# Mutating a minibinder against TssJ

The target was TssJ, a type VI secretion system lipoprotein from Gammaproteobacteria.

Target sequence: MFQSVTRLSCVVFLCATAFGCCTPLEPKPDAVGVAIPKIIIDGEILVSENTNPDQHGYPSPVTIRIYQLKSDDDFRNADFLTLRNNDERVLGADLVFKEEMDVYPGTRFPFDREWDRTARYLGIMAVFRDKENAKWRDLVELPREEIFPIVVKIEGSSMSIWRESKGI

Starting binder: QEEEIEEEVADYEELQERLREIFEEAANDPDARIERIRPIAEDGVVEGYELRFRGKTLRIHFLGYERRRQ

This is the structural model for those sequences.
Amino acid sequence: MFQSVTRLSCVVFLCATAFGCCTPLEPKPDAVGVAIPKIIIDGEILVSENTNPDQHGYPSPVTIRIYQLKSDDDFRNADFLTLRNNDERVLGADLVFKEEMDVYPGTRFPFDREWDRTARYLGIMAVFRDKENAKWRDLVELPREEIFPIVVKIEGSSMSIWRESKGI
Amino acid sequence: QEEEIEEEVADYEELQERLREIFEEAANDPDARIERIRPIAEDGVVEGYELRFRGKTLRIHFLGYERRRQ
């Protein structure tokens, strides 16, 4: 009498058991044949003219690293030198993708990216001259929306990630 | 009629090195100023930088970059 229930159960169980073995290079849900839309970061990086001053107050370029991460704990808990010198080891399997660039005092830089959906966090570190007093790290959780508008502000020895929202 | 100078670099590492040299020069010479710097970008991908330096317009970009023209 319940023929419709029986056919649905068989299909689901077979699909679930077939994908899980020995394929660490492919995302499991994404590999099941579902086209997963990537998250769009629609962003801008604003670098003030007074960014990263030397001991005489002259502004200087800043190296930033942008991380796509599965979780936030290792990124938040690592100290500066550990991330600077050993980030791939420390982040391990949480690291989905990393990008490094210099930014320059007085620039505005468009930052539009397609984001891997397996990454749940955007983490940024900045390499400031004043490492002891800098705000060199910030991190935000990626939303479930398709478009994530952000502004990254770099000023003095401080870097912060701001979500754009209506009605600020 | 400002003087315009174009420079080509092979990759991003050379671009970074060149720009760091310019910023160091500006920090060490009160007559060397950077009045404006902006990225040369296509669809969010940086291909180089344009800046005003010592009264000249300097464009530093990757080999094979083609500027879009009218």
């Amino acid at each position: 009498m319940f023929q419709s229930v029986t056919r649905l159960s068989c299909v689901v169980f077979l699909c679930a058991t077939a994908f899980g073995c020995c394929t660490p290079l492919e995302p499991k849900p994404d590999a099941v044949g579902v086209a997963i839309p990537k998250i769009i970061i629609d962003g801008e990086i604003l670098v003030s003219e007074n960014t990263n001053p030397d001991q005489h107050g002259y502004p200087s370029p800043v190296t930033i690293r942008i991380y796509q991460l599965k979780s936030d704990d290792d990124f938040r808990n690592a100290d500066f030198l550990t991330l600077r010198n050993n980030d791939e080891r420390v982040l391990g399997a949480d690291l989905v993708f990393k990008e490094e660039m210099d930014v320059y005092p007085g620039t505005r830089f468009p930052f539009d990216r397609e984001w891997d959906r397996t990454a749940r966090y955007l983490g940024i570190m900045a390499v400031f001259r004043d490492k002891e007093n800098a705000k060199w790290r910030d991190l935000v959780e990626l939303p479930r929306e398709e478009i994530f508008p952000i502004v990254v502000k770099i000023e003095g020895s401080s870097m912060s990630i701001w979500r754009e929202s209506k009605g600020i | 009629q400002e003087e315009e100078i174009e420079e080509e670099v092979a990759d991003y590492e050379e671009l970074q090195e060149r720009l760091r040299e310019i910023f160091e020069e500006a920090a060490n010479d009160p007559d060397a100023r950077i009045e404006r710097i902006r990225p040369i970008a296509e669809d969010g991908v940086v291909e180089g930088y344009e800046l005003r330096f010592r009264g000249k317009t300097l464009r530093i970009h990757f080999l094979g970059y083609e500027r879009r023209r009218q």

All structures and binding outcomes here were predicted by computer, and none was measured.

## Round 1: Q16→N + A27→W

In the binder's first helix, Q16 lay against target D102 and A27 against target Y58. The predicted effect was strongly negative, and the starting design remained the current lead. No reliable binding pose emerged. Asparagine may have been too short or tryptophan too bulky, but their effects could not be separated.

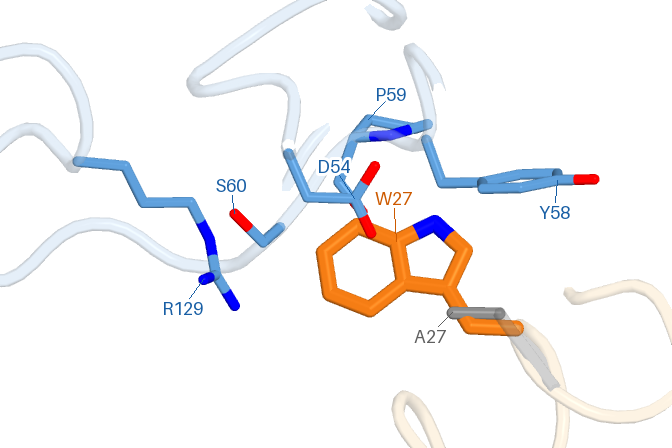
A27→W near target D54, Y58 and P59, with the old side chain gray, the new one orange and target residues blue. Dashes in these pictures mark polar contacts in a single prediction; the description keeps to bonds found in a majority of the models.

## Round 2: R20→L

The binder's helical R20 hydrogen-bonded to target T63 and formed a salt bridge with target D102. Substituting leucine had a strongly negative predicted effect, leaving the complex uncertain. Leucine's hydrocarbon side chain can make neither interaction, which probably explains the loss.

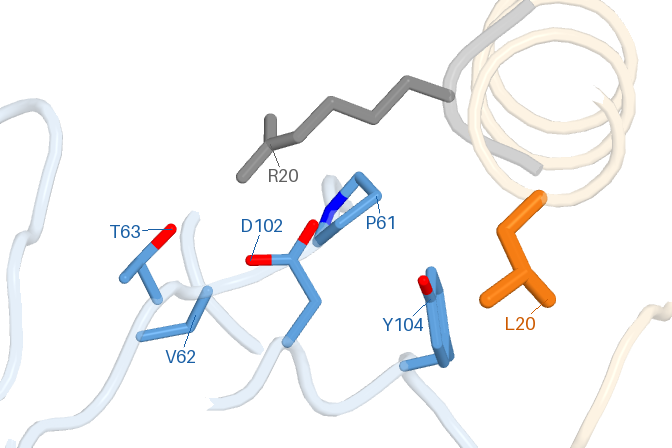
R20→L near target P61, T63 and D102.

## Round 3: F23→L + A27→K

Binder F23 nestled against target P61, Y104 and P105, while A27, a helical turn away, met target Y58. Together the mutations were strongly negative in the prediction, with no dependable pose. Leucine lacks the flat face that suits proline and tyrosine rings, although the long, charged lysine could also have interfered.

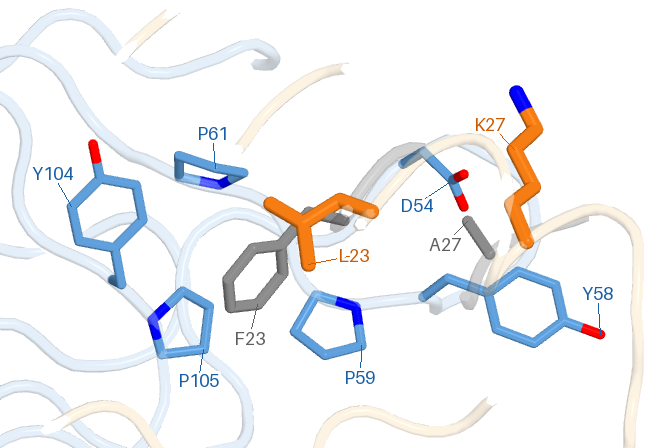
F23→L + A27→K near target Y58, P61, Y104 and P105.

## Round 4: L19→R + Y49→H

Helical L19 and Y49, on the binder's third strand, both touched target Y104. The predicted effect was sharply negative, and the binder could not be placed reliably. Adding a charge and a smaller, more polar ring may have spoiled the hydrophobic surroundings of that target tyrosine.

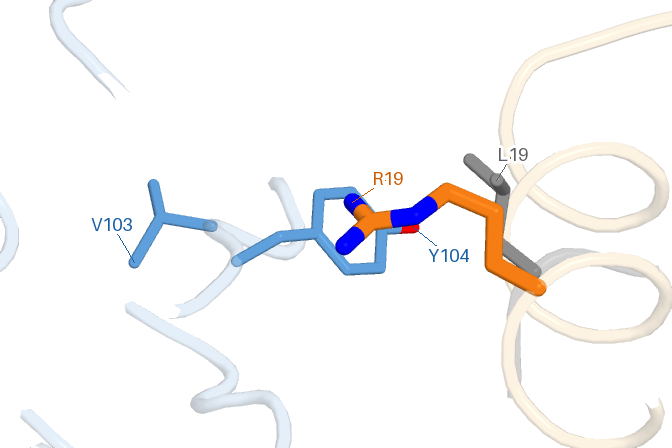
L19→R near target V103 and Y104.

## Round 5: F23→I + V46→I

Binder F23 contacted target P61, Y104 and P105, whereas V46, on the third strand, had no consistent partner. This pair had a strongly negative predicted effect and gave no convincing complex. The lost ring was the likelier cause, though this round alone could not establish that.

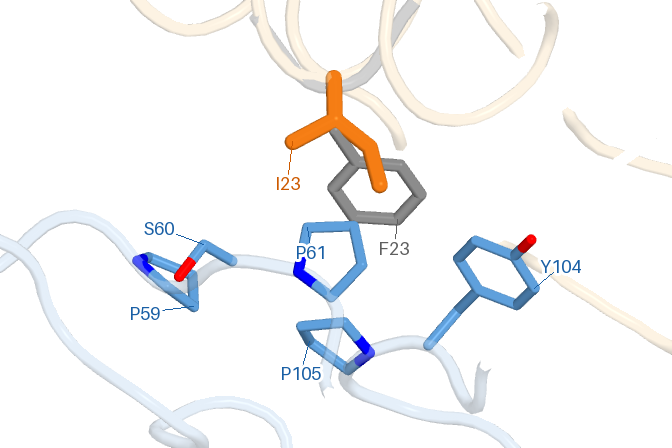
F23→I near target P61, Y104 and P105.

## Round 6: V46→W

Binder V46, lacking a regular target contact, was now changed alone. The predicted effect was negative, and the pose became unreliable. Existing contacts did not explain this; perhaps tryptophan crowded the nearby target surface or suited the strand less well than valine.

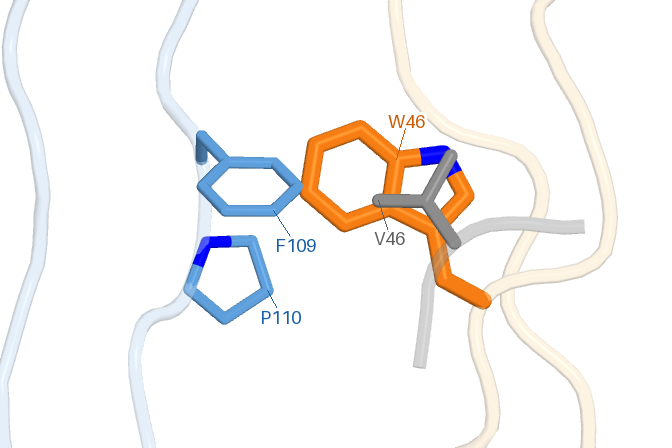
V46→W near target F109 and P110.

## Round 7: F23→I

This mutation isolated the binder ring lying against target P61, Y104 and P105. By itself it was strongly negative in the prediction, again without a trustworthy pose. Hydrophobicity alone was apparently insufficient: branched isoleucine probably could not cover the target's rings as flat phenylalanine did.

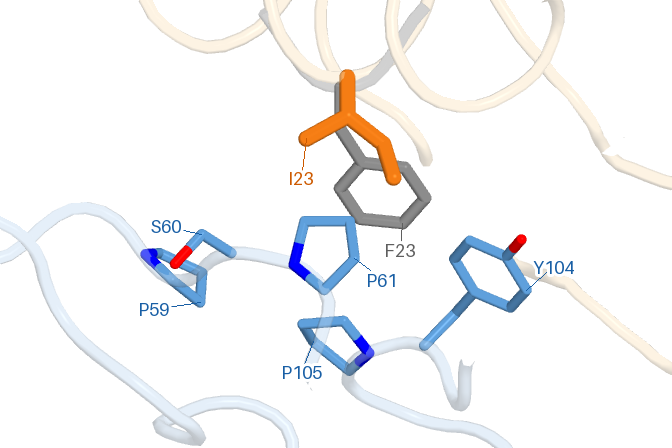
F23→I near target P59, P61, Y104 and P105.

## Round 8: Y49→N

Binder Y49 reached from its strand to target Y104. Asparagine brought a negative predicted effect and no well-defined complex. A short polar amide likely offered too little surface to replace the contact between the tyrosines.

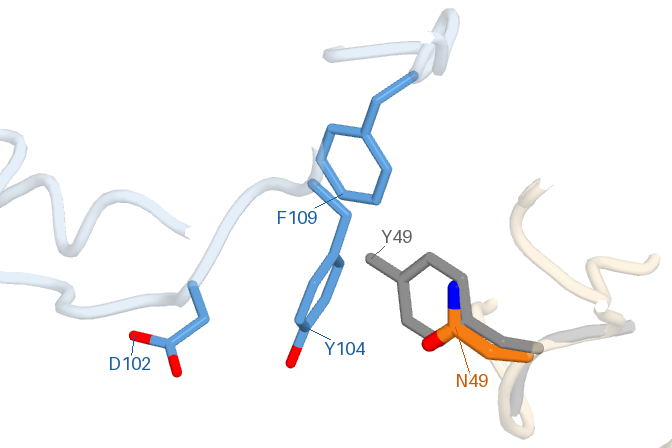
Y49→N near target D102, Y104 and F109.

## Round 9: R20→Y + Y49→F

Binder R20 bonded with target T63 and D102, and Y49 leaned on target Y104. The predicted effect proved strongly negative, with the binding mode unresolved. Losing arginine's charge could account for this, as in round 2, so the importance of Y49's hydroxyl remained unknown.

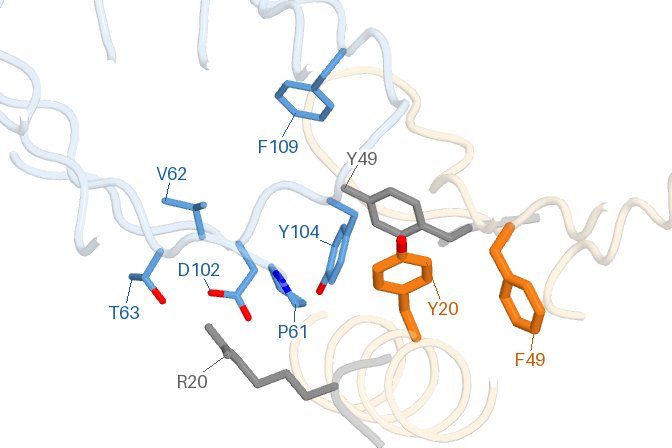
R20→Y + Y49→F near target T63, D102 and Y104.

## Round 10: F23→E + A27→E

Binder F23 and A27 faced target loop residues, the former P61, Y104 and P105 and the latter Y58. Two glutamates gave a negative predicted effect and no reliable pose. Carboxylates are probably poor partners for these rings, although the contacts did not explain why the penalty was milder than for F23→I.

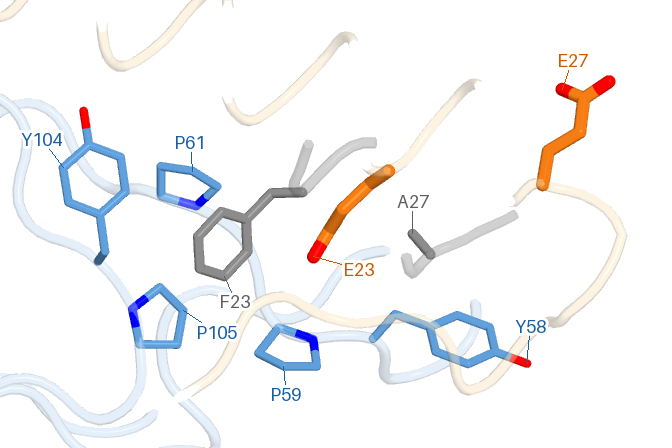
F23→E + A27→E near target Y58, P61, Y104 and P105.

## Round 11: Y12→Q + I37→A

The binder's helical Y12 only grazed target D102, while I37, in a loop, rested on target Y104 and T107. Here the predicted effect was heavily negative, and no credible complex formed. Trimming isoleucine to alanine may have left a gap, but neither mutation was tested alone.

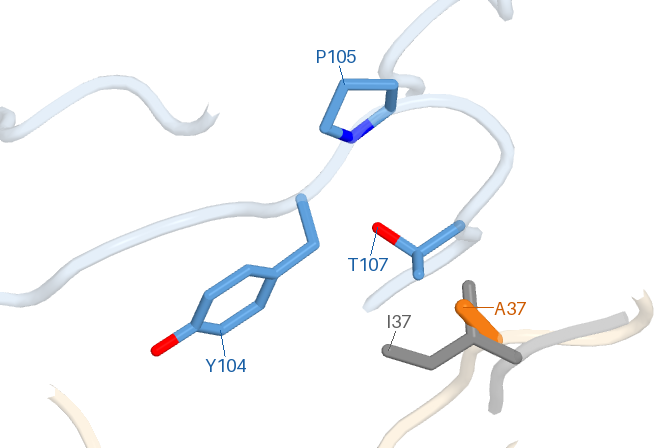
I37→A near target Y104, P105 and T107.

## Round 12: Y12→M + R20→L

Binder Y12 brushed target D102, and R20 made polar bonds to target T63 and D102. The combination's predicted effect was strongly negative, with an uncertain pose. R20→L had done comparable damage alone, so little could be learned about methionine.

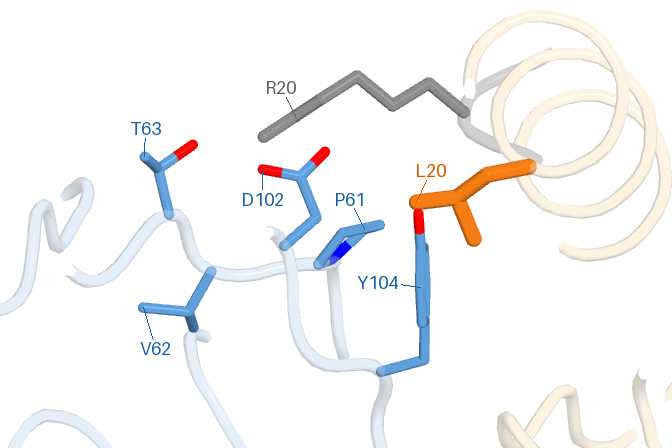
R20→L near target T63, D102 and Y104.

## Round 13: L19→M

Binder L19 sat in the first helix against target Y104. The predicted effect was positive, and this variant became the current lead.

M19 kept the contact with target Y104. Elsewhere, binder A26 gained a contact with target Y58, and the backbone of binder I34 hydrogen-bonded to that same tyrosine. Methionine is flexible and unbranched, and its sulfur interacts well with aromatic rings, so it may have let the binder settle more closely.

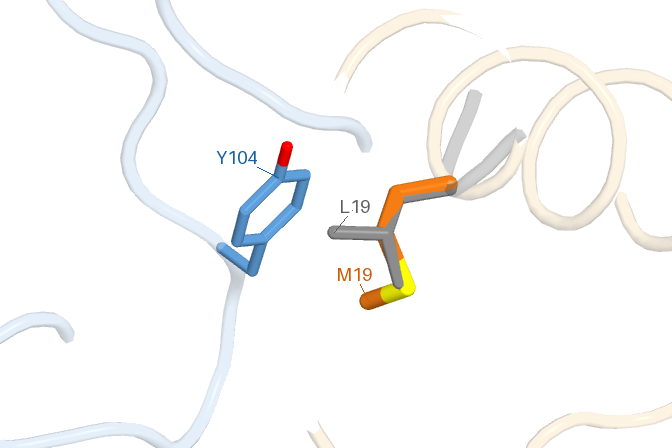
L19→M beside target Y104.

## Round 14: Y12→R + A41→V

In the current lead, binder Y12 skimmed target M101 and D102, and A41, on the second strand, had no lasting contact. The pair produced a positive predicted effect and was carried forward alongside M19.

R12 had no persistent partner, but V41 reached target P110. Binder Q16 gained a hydrogen bond to the backbone of target D102, while binder I34 lost its bond to target Y58. Valine suits strands and plausibly added hydrophobic contact, though the credit could not be assigned to either mutation.

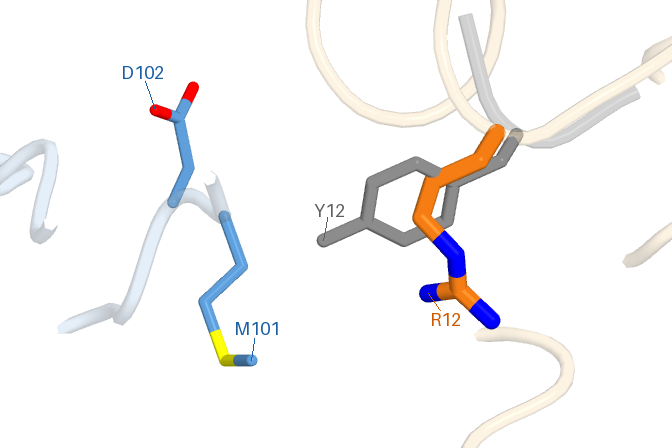
Y12→R near target M101 and D102.

## Round 15: Q16→P + R20→L

Binder Q16 touched target D102 and hydrogen-bonded to its backbone. R20 retained its bonds to target T63 and D102 and also lay against target P61. The predicted effect was strongly negative, so the current lead stood. No dependable pose remained: R20→L again removed the salt bridge, and proline may additionally have disrupted the helix.

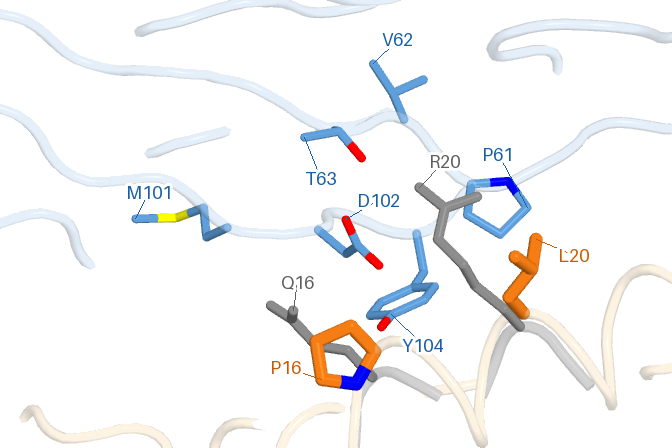
Q16→P + R20→L near target P61, T63 and D102.

## Round 16: Q16→D + R33→P

Binder Q16 contacted target D102, including the backbone hydrogen bond, while R33 sat in a loop without a regular partner. The predicted effect came out positive, and both mutations joined the current lead.

D16 still touched target D102 but now hydrogen-bonded to target Y104, and binder Y49 gained a contact with target T107. The like charges of D16 and target D102 were close, which is normally unfavorable. The new hydrogen bond and nearby binder R20 may have compensated. P33 made no consistent contact but might have stiffened its loop, so either mutation could have supplied the gain.

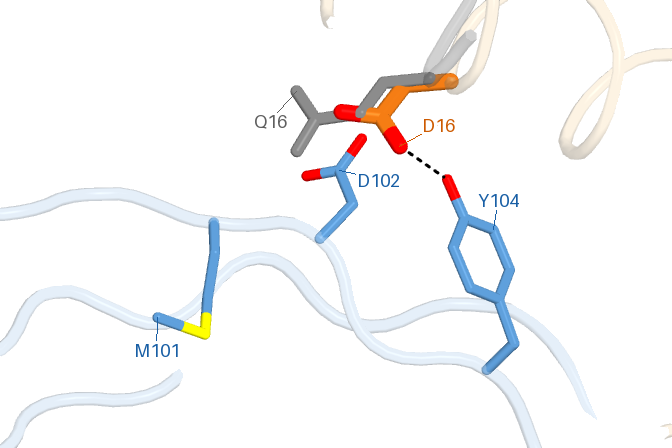
Q16→D near target M101, D102 and Y104.

## Round 17: F23→L + Y49→V

Binder F23 lay against target P61, Y104 and P105, and Y49 against target Y104 and T107. Exchanging both had a strongly negative predicted effect, leaving the current lead unchanged. The pose was no longer reliable, probably because smaller aliphatic side chains could not replace the rings flanking target Y104.

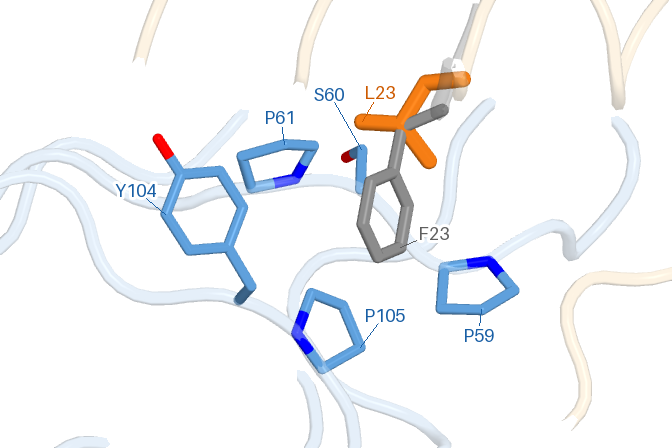
F23→L near target P61, Y104 and P105.

## The best design

The best design came from round 16 and carried Y12→R + Q16→D + L19→M + R33→P + A41→V. Relative to the start, their combined predicted effect was strongly positive, and the interface was modelled with confidence.

Final binder: QEEEIEEEVADREELDERMREIFEEAANDPDAPIERIRPIVEDGVVEGYELRFRGKTLRIHFLGYERRRQ

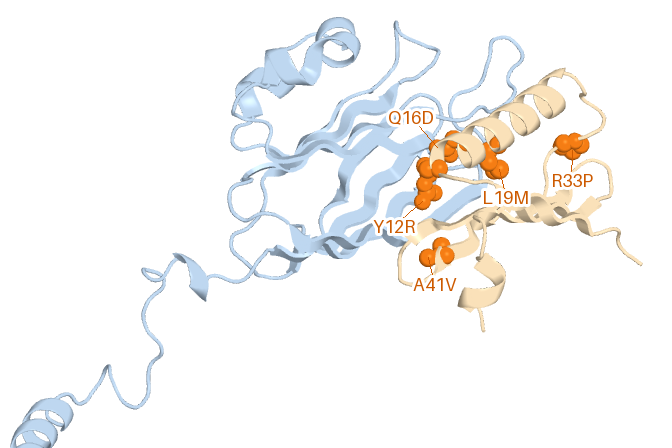
The whole final complex, with the target pale blue, the binder pale orange and side chains that differ from the start as orange spheres.

## What TssJ wants from a binder

The predictions favored surrounding target Y104 with hydrophobic side chains: flexible methionine at binder position 19, phenylalanine at 23, also covering target P61 and P105, and tyrosine at 49. Beside them, they favored arginine at 20, bonding to target T63 and D102. Aspartate at 16 offered a hydrogen bond to target Y104, though it was tested only together with P33.

Along the target's neighboring strand, the best model used compact nonpolar binder residues: I37 against target G106 and T107, P39 against T107 and F109, V46 against F109, and V41 against P110.

The clearest changes to avoid, each predicted to hurt on its own, were R20→L, F23→I, Y49→N and V46→W. Shrinking I37, enlarging A27, or placing arginine at 19 or proline at 16 also looked unfavorable, but only in combination with other mutations.